# A helical minibinder against the cohesin loader subunit SCC4

The binder covers a largely helical, largely nonpolar surface of the cohesin loading complex subunit SCC4 homolog from Bilateria. All structures and binding outcomes here are computed, not measured.

Target sequence: MMAAGTEAPDSWYLALLGFAEHFRTSSPPKIRLCVHCLQAVFQFKPPQRVEARTHLQLGSVLYHHTKNSELARTHLEKATLTHDSFLSF

Starting binder, 82 residues: MSLFLRIMKSLLELAKKGGLKEMIEALKDMAKNMDEDMAKPFKVIIEILEEFLEDIDDDKEEVEKFAEDVENFLDEVEDFYQ

The two are predicted to dock like this:
Amino acid sequence: MMAAGTEAPDSWYLALLGFAEHFRTSSPPKIRLCVHCLQAVFQFKPPQRVEARTHLQLGSVLYHHTKNSELARTHLEKATLTHDSFLSF
Amino acid sequence: MSLFLRIMKSLLELAKKGGLKEMIEALKDMAKNMDEDMAKPFKVIIEILEEFLEDIDDDKEEVEKFAEDVENFLDEVEDFYQ
């Protein structure tokens, strides 16, 4: 693992976050694609800060755009467990 | 600017000029030349972009908006992840 060569794989979750934001704000919103992007972020070992925010985004999208409040609650709970308590609010 | 950002912005420009299909093919070509650990993120991104391509049928206006939105997003987060 070389520092100069490892940034590209570690940074590609940023592409997924950018894709997700576009899909979320489309007219009409492309919620399936948005969720797919956000779920894929976890496959790239994001920093804890990014992981927690991704759970928050998933929870928000699922709550506002689907009727699956149980899955949204699960992601909100994971956001608090994944990062320090200061990010729960 | 990181190597990721240079590559990503080039891919988004390719999409604007040649469509999402061209961007997807470029990503596939890049993945062929990488070891398994590096190729894995490209395969996931390719899968998502292929789903998107199918959804919009490579419509020019949709692809241009997508590329513009992602470029703007990446420009904003560059300052926060340094």
């Amino acid at each position: 693992m070389m520092a100069a060569g490892t940034e590209a794989p570690d940074s590609w979750y940023l592409a997924l976050l950018g894709f997700a934001e576009h899909f979320r704000t489309s007219s009409p919103p492309k919620i399936r694609l948005c969720v797919h992007c956000l779920q894929a972020v976890f496959q790239f070992k994001p920093p804890q800060r990014v992981e927690a925010r991704t759970h928050l985004q998933l929870g928000s999208v699922l709550y506002h755009h689907t009727k699956n409040s149980e899955l949204a609650r699960t992601h909100l709970e994971k956001a608090t467990l994944t990062h320090d308590s200061f990010l729960s609010f | 600017m990181s190597l990721f950002l240079r590559i990503m912005k080039s891919l988004l420009e390719l999409a604007k000029k040649g469509g999402l299909k061209e961007m997807i093919e470029a990503l596939k070509d890049m993945a062929k030349n990488m070891d398994e650990d590096m190729a894995k993120p490209f395969k996931v991104i390719i899968e998502i972009l292929e789903e998107f391509l199918e959804d919009i049928d490579d419509d020019k206006e949709e692809v241009e908006k997508f590329a513009e939105d992602v470029e703007n997003f990446l420009d904003e987060v560059e300052d926060f992840y340094q």

Binder helices 1, 2 and 3 gather around target Trp12. Helix 3 continues past target Phe19 toward Leu33 and His36, while helix 4 lies along the target stretch from Leu14 to His22. Each mutant is made from the incumbent, the best design so far, and compared with it.

## Contacts along the binder's helices

The paired F52I and L74D substitutions sharply reduce predicted affinity. Binder Phe52 rests on target Phe23, Lys30 and Leu33, whereas isoleucine reaches only Phe23. Binder Leu74 sits against target Leu14, which aspartate only grazes. Both a smaller side chain and a charge beside nonpolar surface are plausible costs, but this mutant cannot separate them.

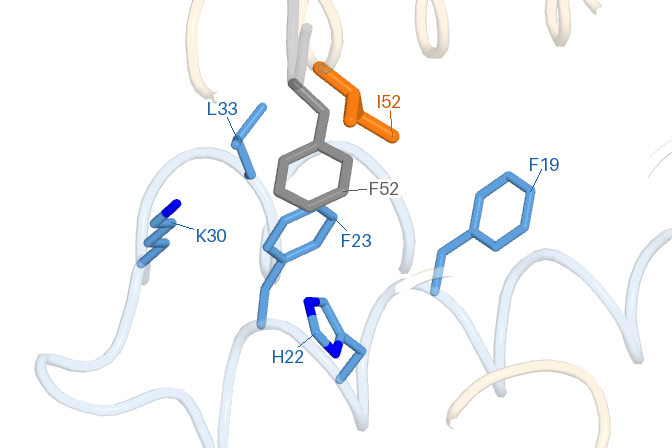
F52I near target Phe19, His22, Phe23, Lys30 and Leu33, with the old side chain gray, the new one orange and target residues blue. These views use one predicted model apiece and draw its polar contacts as dashes; some don't hold up in repeat predictions, and the text doesn't count them.

For E47D, the computed call is neutral. Binder Glu47 leans on target His36, and the shorter aspartate has no lasting contact, so this interaction appears dispensable. The starting design stays the incumbent.

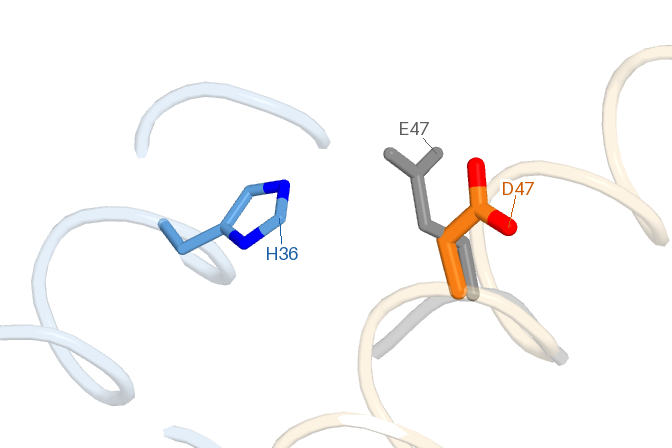
E47D beside target His36.

Introduced together, L27Y and E47K are a neutral change for predicted binding. Tyrosine at binder position 27 meets target Trp12 as leucine does, while Lys47 gives up target His36. A bulkier ring and a reversed charge appear tolerated together, but neither is kept.

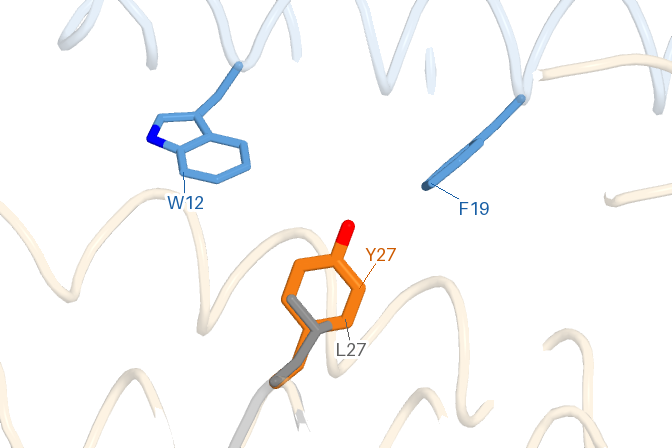
L27Y with target Trp12 and Phe19.

E62K with F80Q is modelled as binding-neutral. Binder Glu62 and Phe80 only brush target Lys30 and Arg49, respectively, and neither replacement holds a contact. There is probably little to lose at these margins.

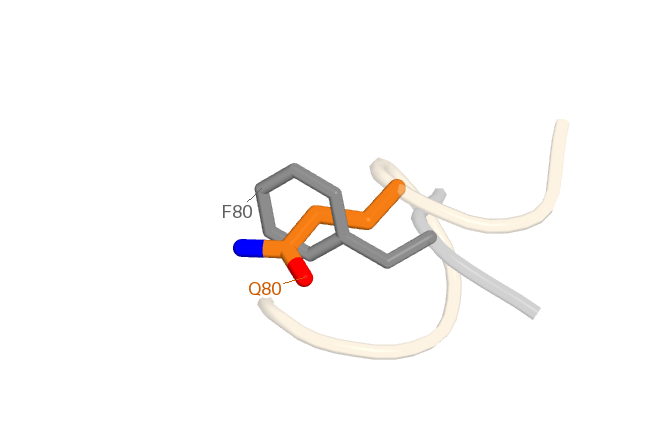
F80Q, with no target residue close enough to be drawn.

The I7V and E47K substitutions are neutral with respect to predicted affinity. Binder Val7 still reaches target Trp12 despite being a carbon smaller than isoleucine, and Lys47 again lets go of target His36. The incumbent is unchanged.

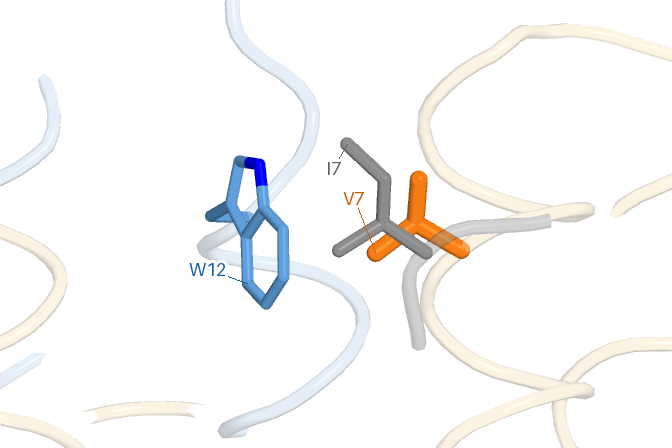
I7V against target Trp12.

## The surfaces around target Phe19 and Trp12

For F66Q, the computed call is strongly unfavorable. Binder Phe66, on helix 4, lies against the rings of target Phe19 and His22. With glutamine, no reliable bound arrangement emerges, so there are no new contacts to read. A polar, flexible side chain presumably cannot replace that broad nonpolar face.

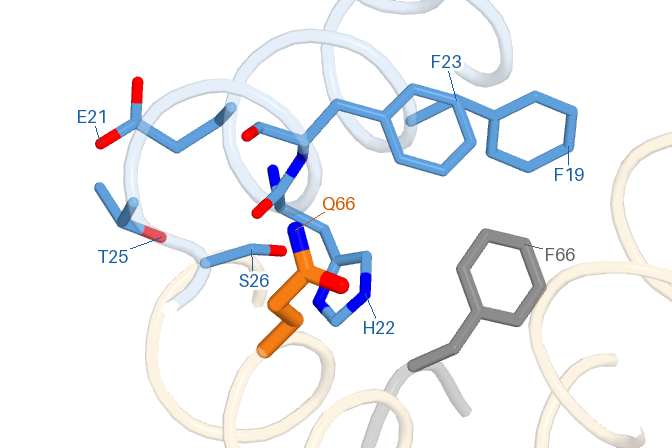
F66Q laid onto the earlier design's pose, near target Phe19, His22 and Phe23.

Introduced into this binder, P41K is an improvement for predicted binding. Binder Pro41, on helix 3, touches target Phe44. Lysine keeps that contact and adds a salt bridge to target Asp10. Its long hydrocarbon stem and charged tip seem suited to a site where an aromatic ring and an acid lie close together, and removing proline may also help the helix. This mutant becomes the incumbent.

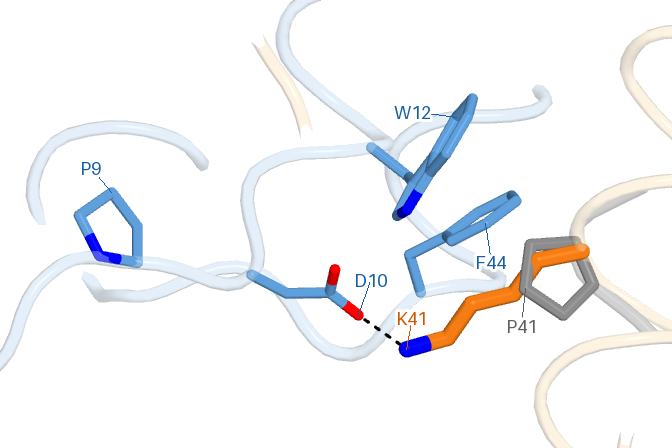
P41K with target Pro9, Asp10, Trp12 and Phe44.

F73Y with V77L is expected to be binding-neutral. The ring at binder position 73 stays on target Gly18 and trades Leu17 for Glu21, while Leu77 meets target Leu14 as valine does. These conservative mutations cover much the same surface and are not kept.

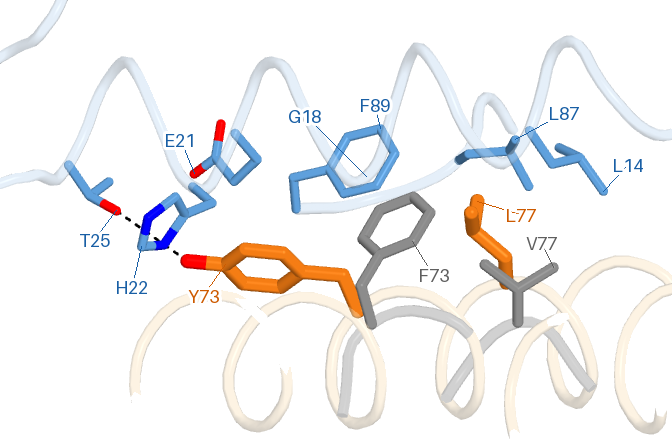
F73Y and V77L near target Leu14, Gly18, Glu21 and His22.

The F4P substitution leaves predicted affinity about the same. Binder Phe4 spans target Ser11, Trp12, Leu14 and Ala15, whereas proline touches only Trp12. Binder Leu5 picks up target Leu14, which may compensate, and proline is usually tolerated in a helix's first turn.

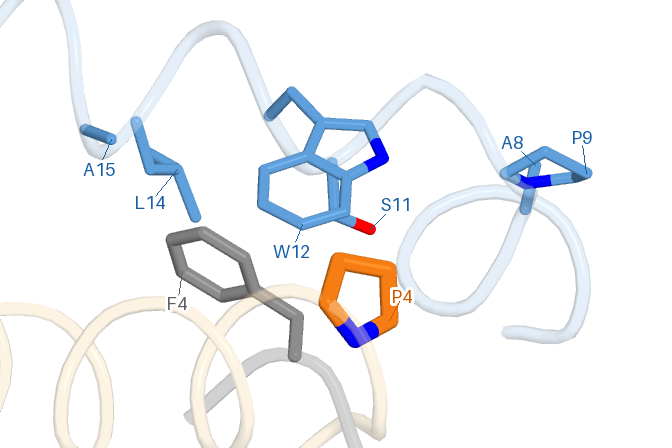
F4P near target Ser11, Trp12, Leu14 and Ala15.

For F66K, the computed call is strongly unfavorable. Lysine replaces the binder ring that covers target Phe19 and His22, and the complex can no longer be modelled with confidence. Its aliphatic stem is apparently a poor substitute for a flat, uncharged ring.

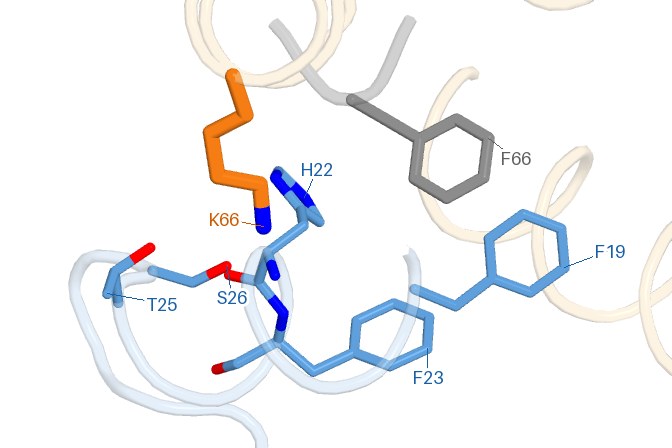
F66K laid onto the earlier design's pose, near target Phe19, His22 and Phe23.

Together, F42Y and F66D are a large setback for predicted binding. The mutations add a hydroxyl to the binder ring on target Trp12 and put an acid in place of the ring on target Phe19 and His22. No dependable pose results. Given the other mutants at position 66, aspartate could account for this alone, leaving the effect of Tyr42 unknown.

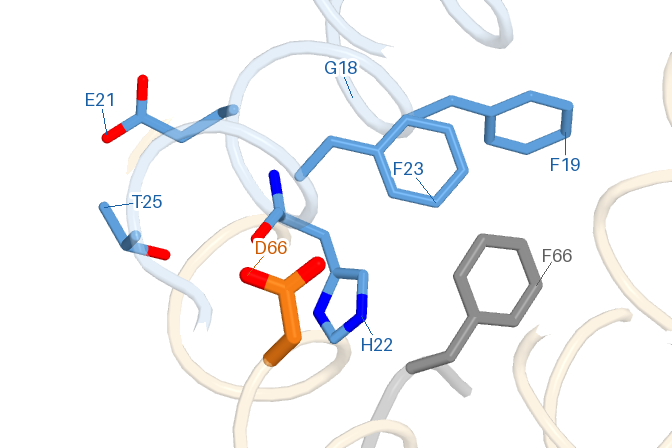
F66D laid onto the earlier design's pose, near target Gly18, Phe19 and His22.

F4P with M38R is modelled as binding-neutral. Pro4 again keeps only target Trp12, and binder Leu5 takes up target Leu14. Binder Met38, which touches Trp12 in the incumbent, gives way to an arginine that pairs with target Asp10. Binder Met30 gains Trp12, while Ile45 loses both Trp12 and target Phe19. The new salt bridge may be offset by lost packing, or add little because Lys41 already serves that acid.

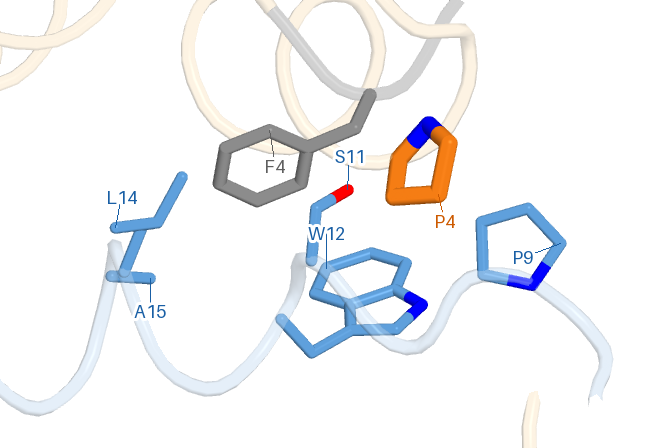
F4P, from the mutant with M38R, near target Ser11, Trp12, Leu14 and Ala15.

The K65Y and F66H substitutions sharply reduce predicted affinity. Binder Tyr65 makes only glancing contact with target His22, where lysine packs. His66 hydrogen-bonds to His22 and rests against it, but leaves target Phe19. Binder Ile45 also loses Phe19, and Phe73 and Leu74 lose target Leu17 and Leu14. A small polar ring seems insufficient at position 66, though Tyr65 may share the blame.

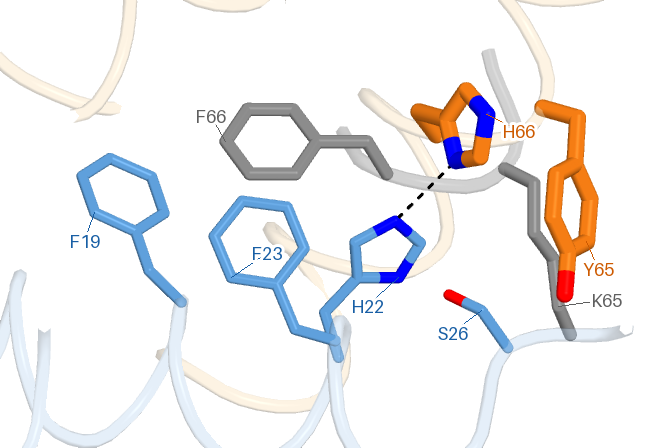
F66H and K65Y near target Phe19, His22, Phe23 and Ser26.

For F66R, the computed call is strongly unfavorable. Binder Phe66 no longer covers target Phe19 and His22, and the bound arrangement becomes uncertain. Arginine can stack on aromatic rings, but its charge probably suits this patch poorly.

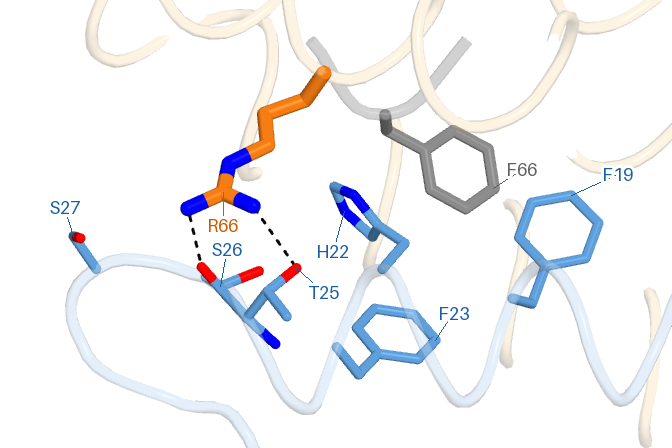
F66R near target Phe19, His22 and Phe23.

Introduced together, F42L and E68D are an improvement for predicted binding. Binder Leu42 keeps the contact that phenylalanine makes with target Trp12, and binder Leu27 and Met30 now pack on that ring too. Position 68 has no lasting target contact with either acid. The smaller leucine may let helix 2 close around the tryptophan, but neither mutation is tested alone. Both join Lys41 in the new incumbent.

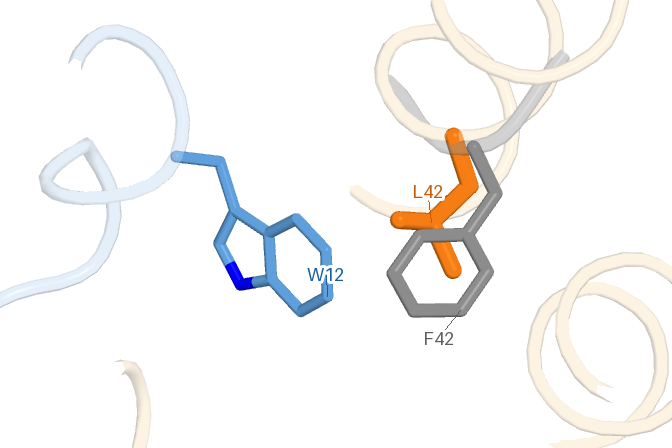
F42L against target Trp12.

On this incumbent, F66R greatly hinders predicted binding. Removing the binder ring from target Phe19 and His22 again leaves no trustworthy pose. The added packing around target Trp12 apparently cannot make up for it.

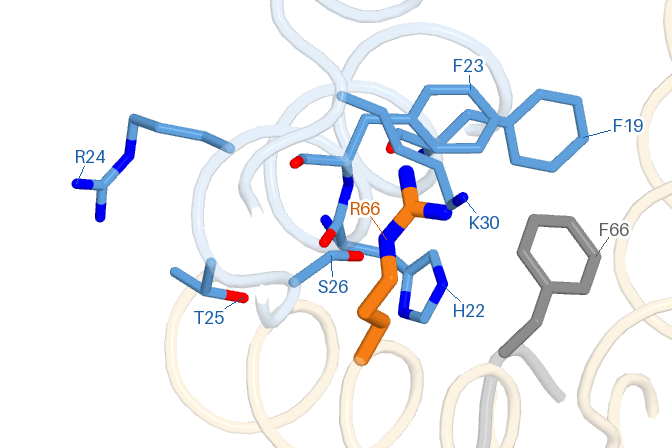
F66R laid onto the earlier design's pose, near target Phe19, His22 and Phe23.

## Binder positions 43 and 73

The K43Q and F73Y substitutions are neutral with respect to predicted affinity. Binder position 43 holds no target contact before or after, and Tyr73 covers target Leu17, Gly18 and Glu21 just as phenylalanine does.

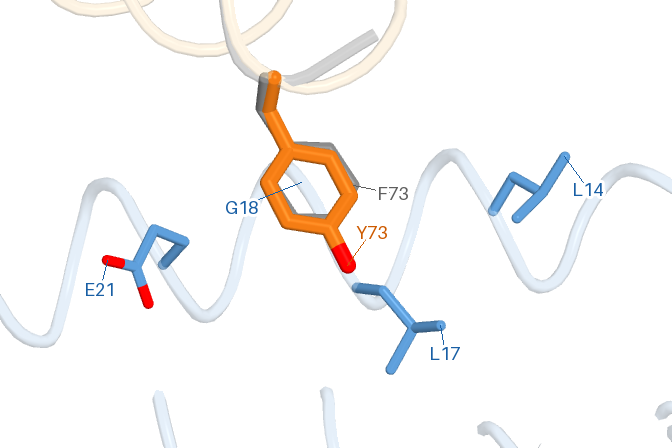
F73Y, from the mutant with K43Q, near target Leu14, Leu17, Gly18 and Glu21.

For F73Y alone, the computed call is neutral. The binder ring keeps the same target partners, and its hydroxyl appears to be accommodated without adding anything.

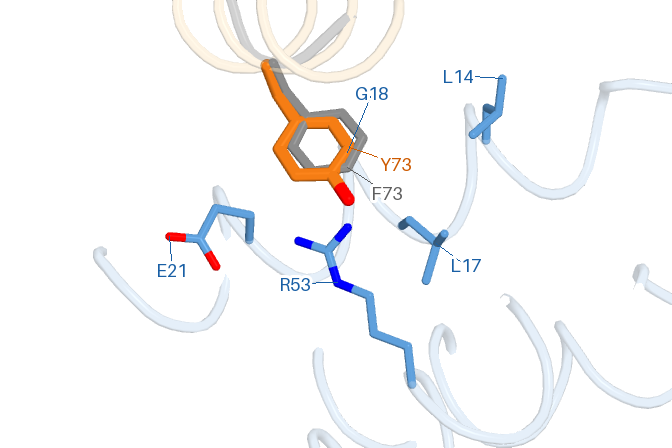
F73Y near target Leu17, Gly18, Glu21 and Arg53.

By itself, K43Q is a neutral change for predicted binding. Neither side chain engages the target, and the two single mutants suggest that the paired result hides no opposing effects. The incumbent stands.

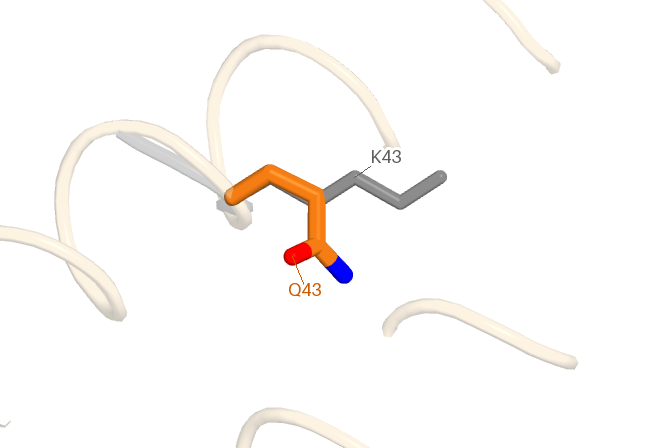
K43Q, with no target residue close enough to be drawn.

## What this SCC4 surface wants

The best design carries P41K, F42L and E68D. It is predicted to bind better than the start, with a confidently modelled interface.

Final sequence: MSLFLRIMKSLLELAKKGGLKEMIEALKDMAKNMDEDMAKKLKVIIEILEEFLEDIDDDKEEVEKFADDVENFLDEVEDFYQ

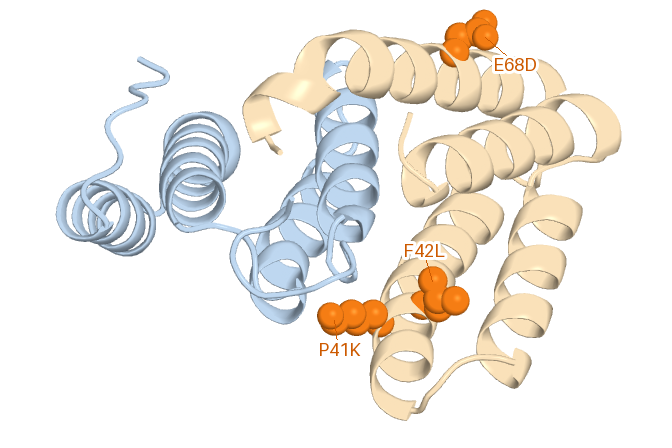
The final complex, with the target pale blue, the binder pale orange and side chains that differ from the start as orange spheres.

Above all, the predictions favor phenylalanine at binder position 66, against target Phe19 and His22. Every mutant with a polar or charged residue there fares far worse, and other nonpolar residues are untested. Binder Ile45, Leu49 and Val70 also cover Phe19, though they are never varied. Phe52 and Leu74 look worth keeping as nonpolar contacts, on the evidence of one joint mutant.

Around target Trp12, the predictions favor a nonpolar enclosure, supplied by binder positions 4, 7, 8, 27, 30, 38, 42 and 45. Its exact shape has some latitude, and the favored version has Leu42, introduced alongside Asp68. At binder position 41, they favor lysine, which reaches both target Phe44 and Asp10. Position 73 accepts phenylalanine or tyrosine, while the mutations tried at 43, 47, 62 and 80 make little difference. The main thing to avoid, by these predictions, is trading the nonpolar cover of target Phe19 for a charge or a hydrogen bond.